# A helical minibinder on the sheet of Cas2

The binder covered a largely hydrophobic stretch of β-sheet on the CRISPR-associated endoribonuclease Cas2 from Bacillota, together with a neighbouring helix, a polar turn and the C-terminal tail. It was an 83-residue minibinder of three helices. Helices 1 and 2 lay against the sheet, while helix 3 met the tail.

Target sequence: MRSILFFDLPSVSKKDKKEYRDFIKLLKTLGFYSLQESVFCKMNIDKKAMDASLIKIKDKLPKDGSVMVLNVTEKQFSSMEIMLGETNTDVVTSNDRIIDL

Starting binder sequence: DLEEEFQEAALYGLGLLLQVNASGKPEDSPSVIEFRKAFRRFMRALFRLREAAQKGEDISEARREFRRAARRLMRKYRAVKSS

In silico complex, binder last:
């Protein structure tokens, strides 16, 4: 099982930049690795390990920060890499559904 | 359910990101740089839209910004695929 962490943190002040660095350090200590700036990923052994990590993340999230966590199977994760690489992004997700937000 | 819609939008962005990461193109190539900029804008717009919706605020401007960011993200993705 894999957790995908998306976050949005303020980055303007010196305090914001320090909190950002501390948050990244926490994520790496918990076993997350970066897919992109503000997108991290972790393979979890089980649900208990996943839940324990999420508690620590929520506790240390900067006050003005936001987080979204998605949990996917390893099969779902691999399917996203493979199917989108085969040139048909509409098979996995619809642009029309995204735009309707 | 709006939260489900926000999660689907994040998965959409993730799928495109994973394709760019798997493309084998250099991180310093212009198309990848522009995609990563568009991805950051897309996620920030999504978070702003989600926050406005959760607070019950008028979401018109956040929705327009998100829609523009989503269209830009797909354009930059296509540029990576074609480069």
């Amino acid at each position: 099982m894999r957790s995908i962490l998306f976050f949005d943190l303020p980055s303007v002040s010196k305090k914001d930049k320090k909190e950002y660095r501390d948050f990244i350090k926490l994520l790496k200590t918990l076993g997350f690795y970066s897919l992109q700036e503000s997108v991290f990923c972790k393979m979890n052994i089980d649900k208990k390990a996943m839940d324990a990590s999420l508690i620590k993340i929520k506790d240390k999230l900067p006050k003005d920060g936001s987080v979204m966590v998605l949990n996917v199977t390893e099969k779902q994760f691999s399917s996203m890499e493979i199917m989108l690489g085969e040139t048909n992004t509409d098979v996995v997700t619809s642009n029309d559904r995204i735009i309707d937000l | 359910d709006l939260e489900e819609e926000f999660q689907e939008a994040a998965l959409y962005g993730l799928g495109l990101l994973l394709q760019v990461n798997a493309s084998g193109k250099p991180e310093d190539s212009p198309s990848v740089i522009e995609f990563r900029k568009a991805f950051r804008r897309f996620m920030r717009a999504l978070f702003r839209l989600r926050e406005a919706a959760q607070k019950g605020e008028d979401i018109s401007e956040a929705r327009r910004e998100f829609r523009r960011a989503a269209r830009r993200l797909m354009r930059k993705y296509r540029a990576v695929k074609s480069s």

All structures and binding outcomes described here were computed predictions, and none was measured at the bench. Each step made one or more swaps in the template, meaning the best design up to that point. Swaps always refer to binder residues.

## Helix 1 and the sheet

Step 1, Leu11Ile, made the modelled interaction weaker, and the starting design remained the template. The leucine had rested on target Leu70, whereas the isoleucine met target Val72, Gln76 and Met80. On helix 2, binder Phe39 lost target Gln36, and binder Phe47 lost target Phe7 and Asp8. Branching closer to the backbone may have changed how both helices sat on the sheet.

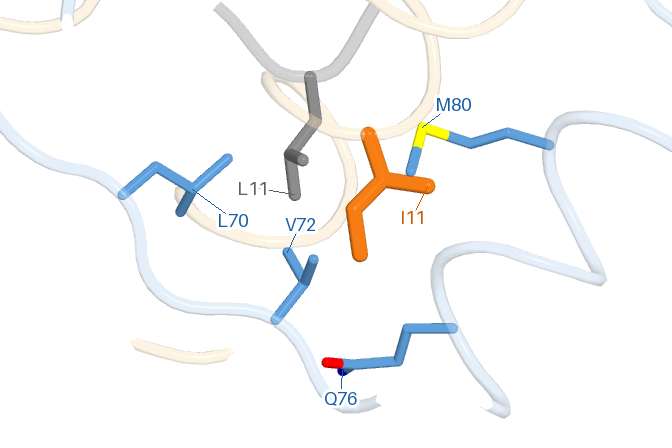
Leu11Ile, with the old side chain in gray, the new one in orange, and target Leu70, Val72, Gln76 and Met80 in blue. Dashes in these pictures mark polar contacts in a single prediction; a bond that most other predictions lack is treated as absent in the text.

With Gln7Glu in step 2, the modelled interaction got stronger, and this variant became the template. Both side chains lay against target Leu70, and some helix 1 contacts with target Ile98 and Leu101 disappeared. The swap added a negative charge with little change of shape, but the contacts did not explain the gain.

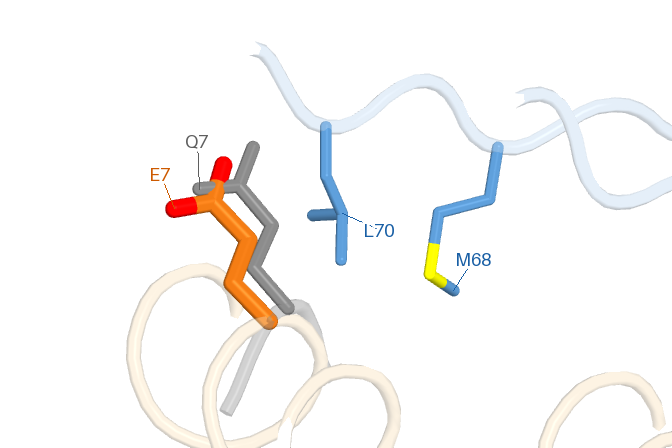
Gln7Glu beside target Met68 and Leu70.

Step 3 introduced Gly15Arg, which strengthened the modelled interaction and was carried forward. The glycine had only grazed Met80 in the target's helix, while the arginine packed against it. Arginine's long aliphatic stem can cover a methionine, and replacing a glycine usually steadies a helix, so either effect could have contributed.

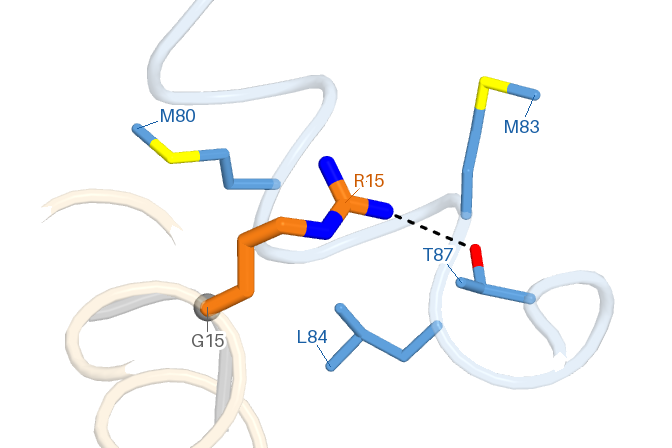
Gly15Arg with target Met80, Met83, Leu84 and Thr87.

## Helix 3 and the base of the tail

Met74Gln, in step 4, left the modelled interaction about the same and was not kept. This helix 3 position exchanged packing against target Thr89 for a hydrogen bond to target Asp90, while binder Gln19 came away from target Leu84. The gains and losses may simply have cancelled.

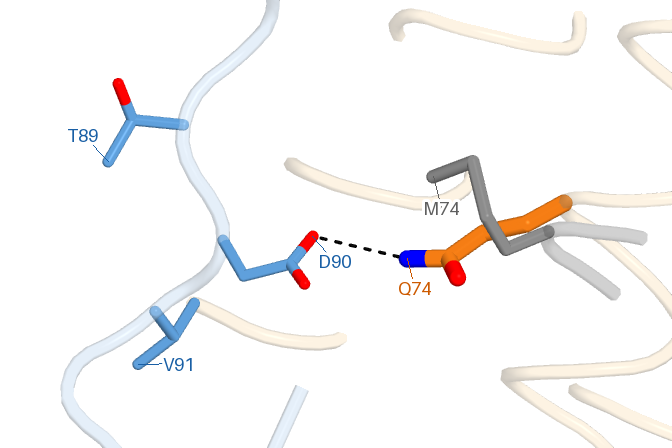
Met74Gln near target Thr89, Asp90 and Val91.

## The sheet and its polar turn

Step 5 combined Glu7Leu/Glu8Gln/Leu17Trp, and the modelled interaction became far weaker, so the template stood. In the template, binder Glu7 touched target Leu70, binder Glu8 formed a salt bridge with target Arg97, and binder Leu17 lay on target Gln36 and Val39. The variant could not be placed reliably, leaving no new contacts to read. A lost charge pair or an oversized tryptophan could have been responsible, but neither was tested alone.

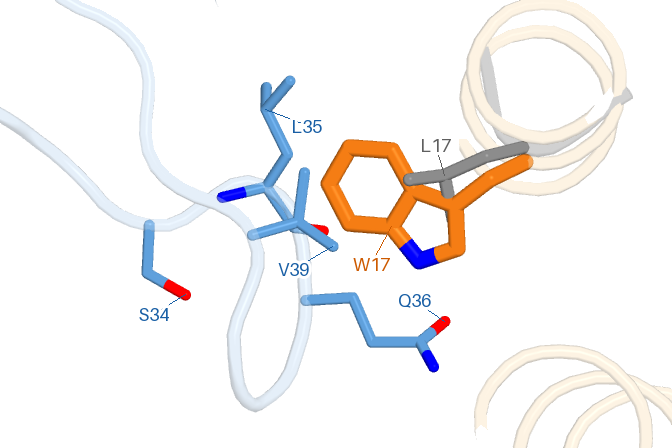
Leu17Trp, with the variant laid onto the template's pose, beside target Ser34, Leu35, Gln36 and Val39.

Leu11Arg/Leu18Met/Phe39Glu followed in step 6 and greatly weakened the modelled interaction. Binder Leu11 had covered target Leu70, binder Leu18 had nestled among target Leu35, Phe77, Met80 and Glu81, and binder Phe39 had rested on target Gln36 and Val39. No trustworthy arrangement emerged, and the variant was dropped. Putting two charges on a mostly nonpolar face was a likely cause, although the swaps could not be separated.

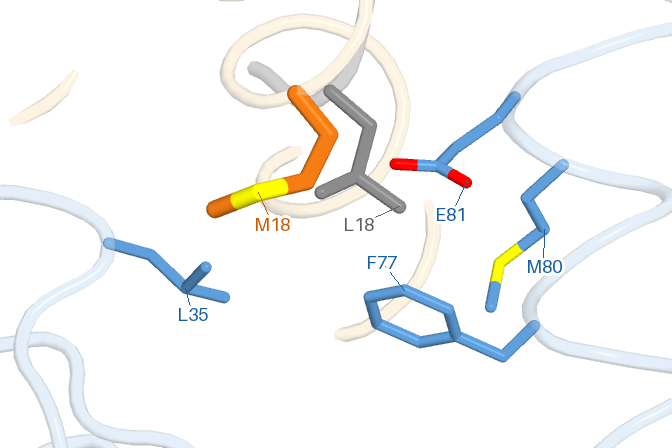
Leu18Met, superposed on the template's pose, among target Leu35, Phe77, Met80 and Glu81.

## Helix 2 and the loop before it

In step 7, Glu51Arg made no appreciable difference to the modelled interaction, and the template kept its glutamate. That helix 2 residue had had no consistent partner, whereas the arginine formed a salt bridge with target Asp8 and a hydrogen bond to target Ser66. Meanwhile binder Leu46, Phe66 and Met74 lost target Met68, Ile99 and Thr89, respectively, which perhaps offset the new bonds.

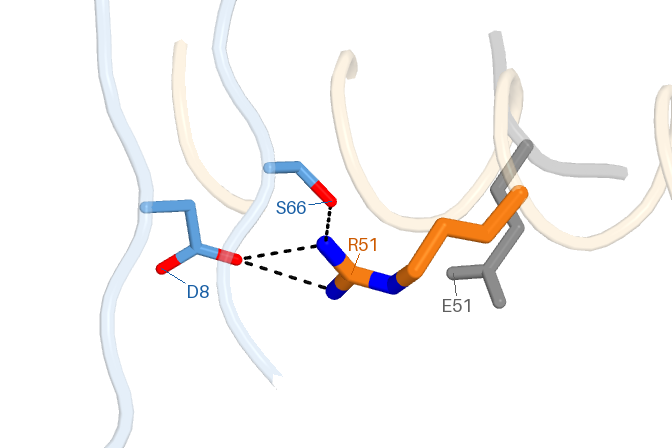
Glu51Arg with target Asp8 and Ser66.

After Ser29Gly in step 8, the modelled interaction was essentially unchanged, and the swap was set aside. The position lay in the loop between binder helices 1 and 2, where neither residue kept in touch with Cas2. The contact between binder Met74 and target Thr89 disappeared without evident cost.

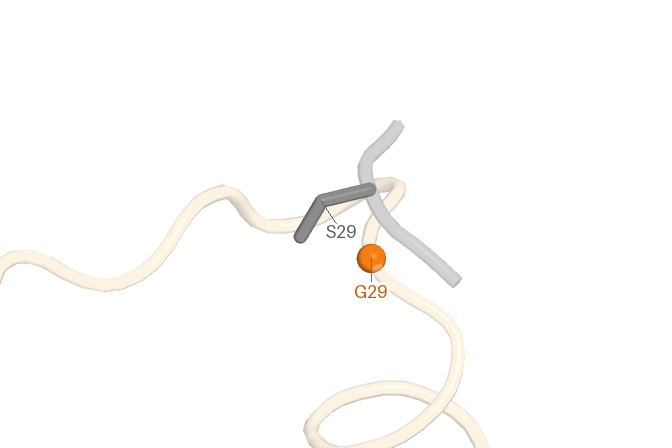
Ser29Gly, with no target residue near enough to be drawn.

## Across the face of the bundle

Step 9 tried Glu7Asn/Gln19Tyr/Arg67Ile, which left the modelled interaction much weaker and was discarded. Binder Asn7 kept target Leu70 and added packing with target Val72 and hydrogen bonds to target Gln76 and the Asn71 backbone. Binder Gln19 had leaned on target Leu84, but the tyrosine only brushed that residue and target Asn88. Binder position 67 had no stable contact before or after.

The whole binder also shifted. Although it picked up other contacts, its Ala10, Leu17 and Leu18 lost target Phe6, Val39 and Phe77, respectively. The new hydrogen bonds apparently could not make up for the disturbed hydrophobic seating.

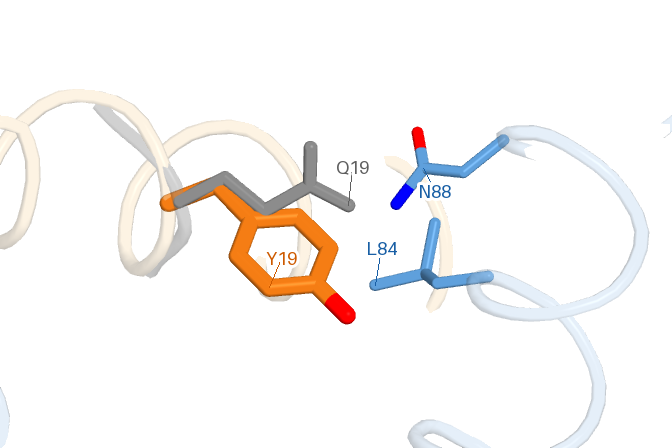
Gln19Tyr near target Leu84 and Asn88, with the old binder laid onto the new pose.

Step 10 tried Met43Leu/Leu46Phe/Glu51Arg, and a stronger modelled interaction made this the new template. All three swaps lay on helix 2. Binder Leu43 retained the methionine's contact with target Phe6 and also reached target Ser38. Binder Phe46 set a ring against target Met68, where the leucine had been, and binder Arg51 again paired with target Asp8 and Ser66.

Elsewhere, binder Glu7 and Ala10 gained target Met68 and binder Phe6 gained target Ile99, while a backbone hydrogen bond from binder Arg36 to target Gln36 was lost. Since Glu51Arg alone had been neutral, the gain presumably needed at least one of the hydrophobic swaps, perhaps through closer packing around target Met68.

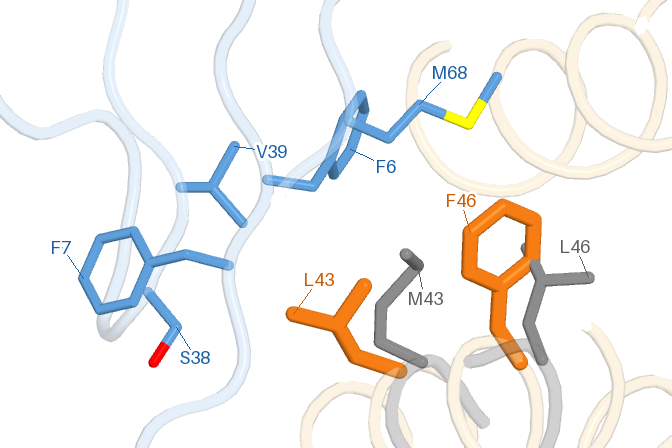
Met43Leu and Leu46Phe with target Phe6, Phe7, Ser38, Val39 and Met68.

## Along helix 1

Glu4His, in step 11, neither strengthened nor weakened the modelled interaction noticeably and was not adopted. Near the start of helix 1, the glutamate had only skimmed target Arg97, and the histidine found no lasting partner. At the tail, binder Arg63 gained target Leu101 as binder Glu5 lost its packing with target Ile99.

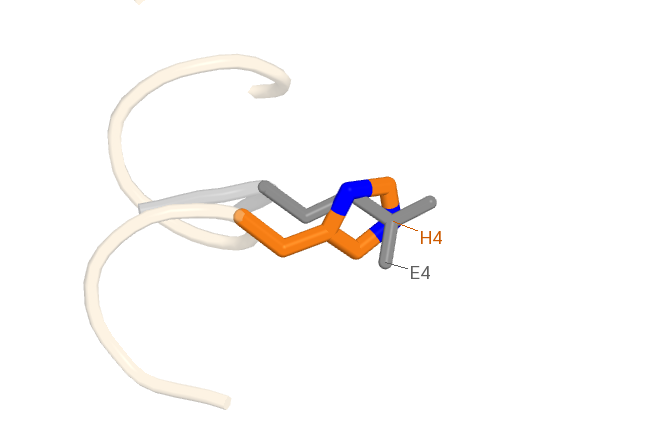
Glu4His, with no target residue within drawing distance.

Step 12 brought Phe6Leu/Tyr12Phe/Gln19Asn, and the modelled interaction got weaker, leaving the template as it was. Binder Phe6 had lain on target Ile99, but the leucine made only glancing contact with target Met68. The ring at binder position 12 left target Val91, Val92 and Leu101 for Ile98. Binder Asn19 stayed against target Leu84 and bonded to its backbone, where the glutamine had bonded to that of target Met80.

Binder Arg67 gained target Leu101, but binder Glu7, Ala9 and Leu14 lost target Leu70, Ile99 and Phe6, respectively. Looser packing on both tail and sheet could explain the result, though no single swap could be blamed.

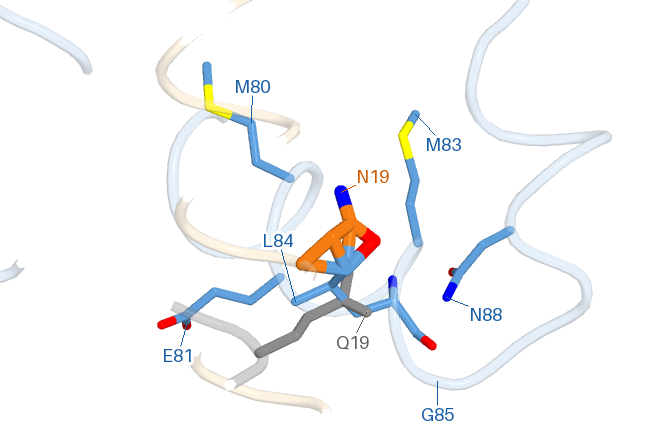
Gln19Asn with target Met80, Glu81, Met83, Leu84, Gly85 and Asn88.

With Asn21Leu in step 13, the modelled interaction held about level, so the asparagine stayed. Its hydrogen bond to the backbone of target Leu35 gave way to leucine packing on the same residue. Among other rearrangements, binder Arg36 picked up a bond to that backbone and binder Leu18 lost touch with target Leu35. This edge of the site seemed to accept either chemistry.

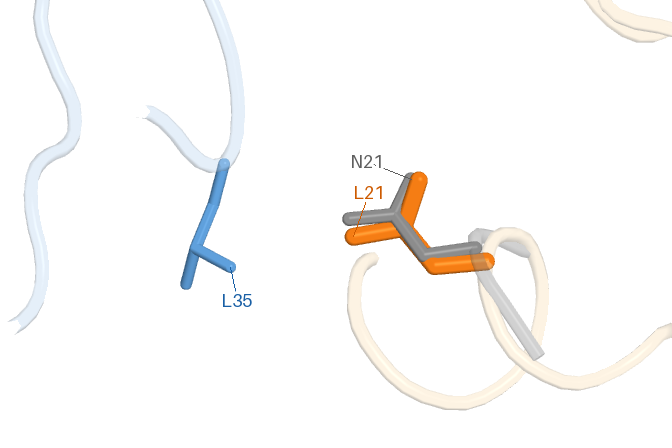
Asn21Leu beside target Leu35.

Step 14, Leu14Ser/Leu18Met/Arg51Tyr, sharply weakened the modelled interaction and was not carried forward. Binder Leu14 had sat on target Ile4, Phe6 and Met80, binder Leu18 had covered the adjoining patch around target Phe77, and binder Arg51 had engaged target Asp8 and Ser66. The variant had no dependable placement. A small polar serine in a hydrophobic site was a plausible cause, but Leu18Met had also been part of step 6 and could not be cleared.

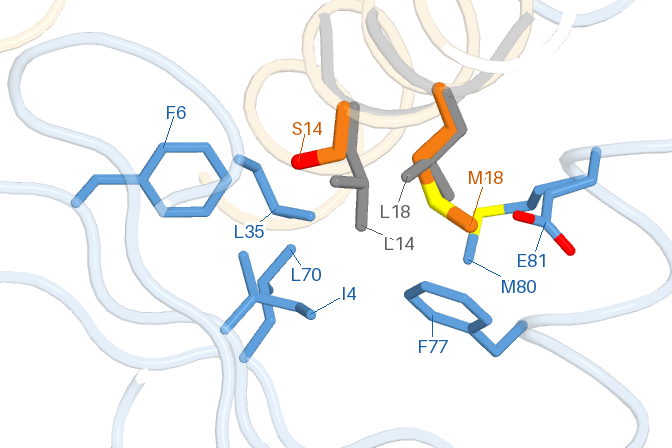
Leu14Ser and Leu18Met, laid onto the template's pose, with target Ile4, Phe6, Leu35, Leu70, Phe77, Met80 and Glu81.

## The rim and the tail

Lys81Leu, in step 15, gave a modelled interaction much like the template's and was not retained. At the end of helix 3, the lysine had just reached target Leu84, and the leucine just reached target Gly85. There was probably too little contact here for added hydrophobicity to matter.

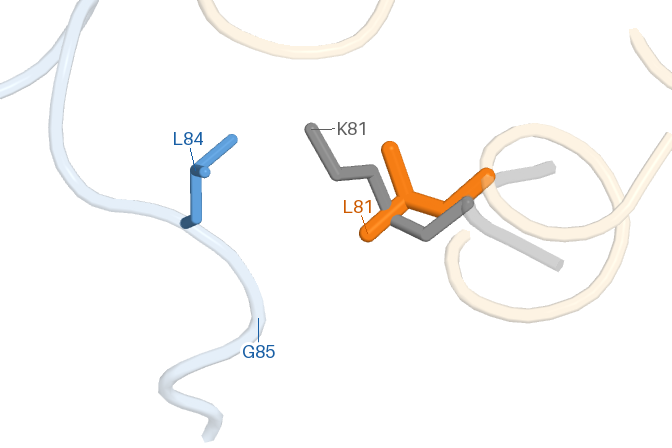
Lys81Leu near target Leu84 and Gly85.

In step 16, Glu3Ser/Leu43Pro/Arg67Lys made the modelled interaction far weaker, and the template was kept. Binder position 3 lost a faint contact with target Met68, and binder Pro43 held target Phe6 but not Ser38. Binder Lys67 lay against target Ile99, without the arginine's salt bridge and backbone hydrogen bond to target Asp100. Some contacts formed elsewhere, but binder Glu7 left target Met68 and Leu70. Proline lacks the amide hydrogen that a helix relies on, so distortion of helix 2 was a reasonable, though untested, explanation.

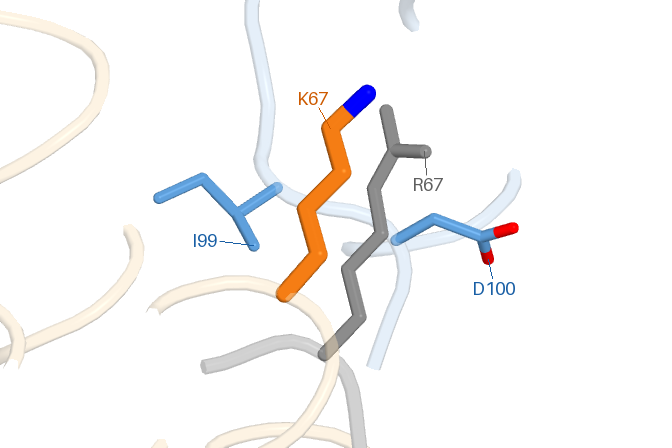
Arg67Lys with target Ile99 and Asp100.

## The centre of the sheet

Step 17 made the single swap Leu14Glu, which weakened the modelled interaction greatly and was rejected. The leucine had packed with target Ile4, Phe6 and Met80, and with glutamate there the binder found no convincing position. Here the effect belonged to one residue, most likely because burying a carboxylate among nonpolar side chains is costly. A need for hydrophobic bulk would also fit the serine variant of step 14.

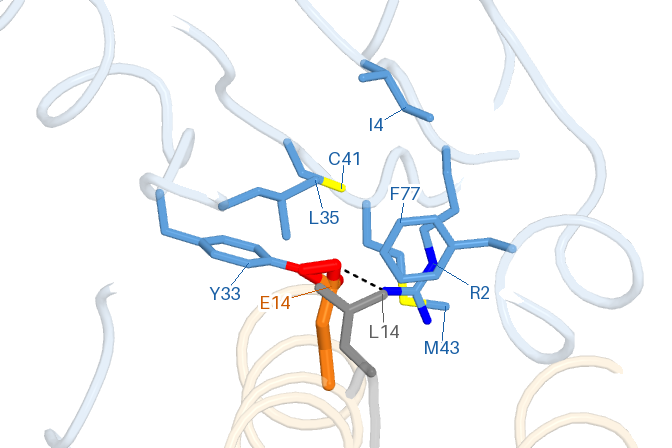
Leu14Glu with target Arg2, Ile4, Tyr33, Leu35, Cys41, Met43 and Phe77.

## The whole interface

The best design was the template from step 10, carrying Gln7Glu/Gly15Arg/Met43Leu/Leu46Phe/Glu51Arg. Its modelled interaction was far stronger than that of the starting design, and its interface was predicted with confidence.

Final binder sequence: DLEEEFEEAALYGLRLLLQVNASGKPEDSPSVIEFRKAFRRFLRAFFRLRRAAQKGEDISEARREFRRAARRLMRKYRAVKSS

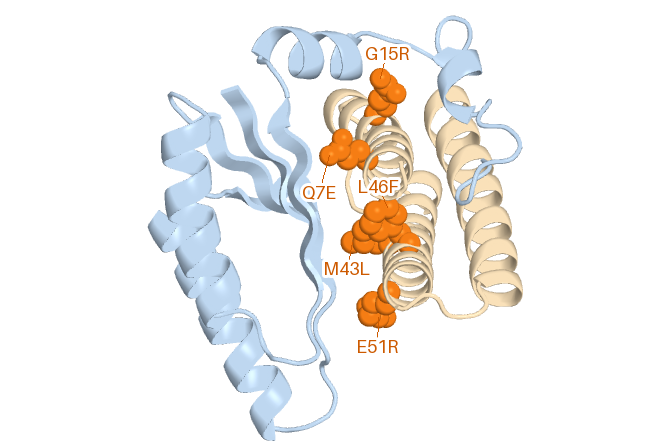
The final complex, with the target in pale blue, the binder in pale orange, and side chains that differ from the start as orange spheres.

The predictions favored a closely fitted hydrophobic centre. On helix 1, that meant binder Leu14 over target Ile4, Phe6 and Met80, binder Leu18 beside target Leu35 and Phe77, and leucine rather than isoleucine at binder position 11, against target Leu70. On helix 2, binder Phe39, Leu43, Phe46 and Phe47 together covered target Val39, Phe6 and Met68. Binder Phe6, Tyr12 and Phe66 supplied rings for the target's tail.

Around that centre, the predictions favored glutamate at binder position 7 and arginine at 15, each supported by a single swap. Binder Glu8, Arg40, Arg51 and Arg67 complemented target Arg97, Glu37, Asp8 and Asp100, respectively, although none of these salt bridges was shown to help by itself. Single swaps at binder positions 4, 21, 29, 74 and 81 mattered little.

The clearest thing to avoid, according to the predictions, was a negative charge at binder position 14. Combined swaps also argued, less directly, against charges at binder positions 11 and 39, tryptophan at 17, and proline within helix 2.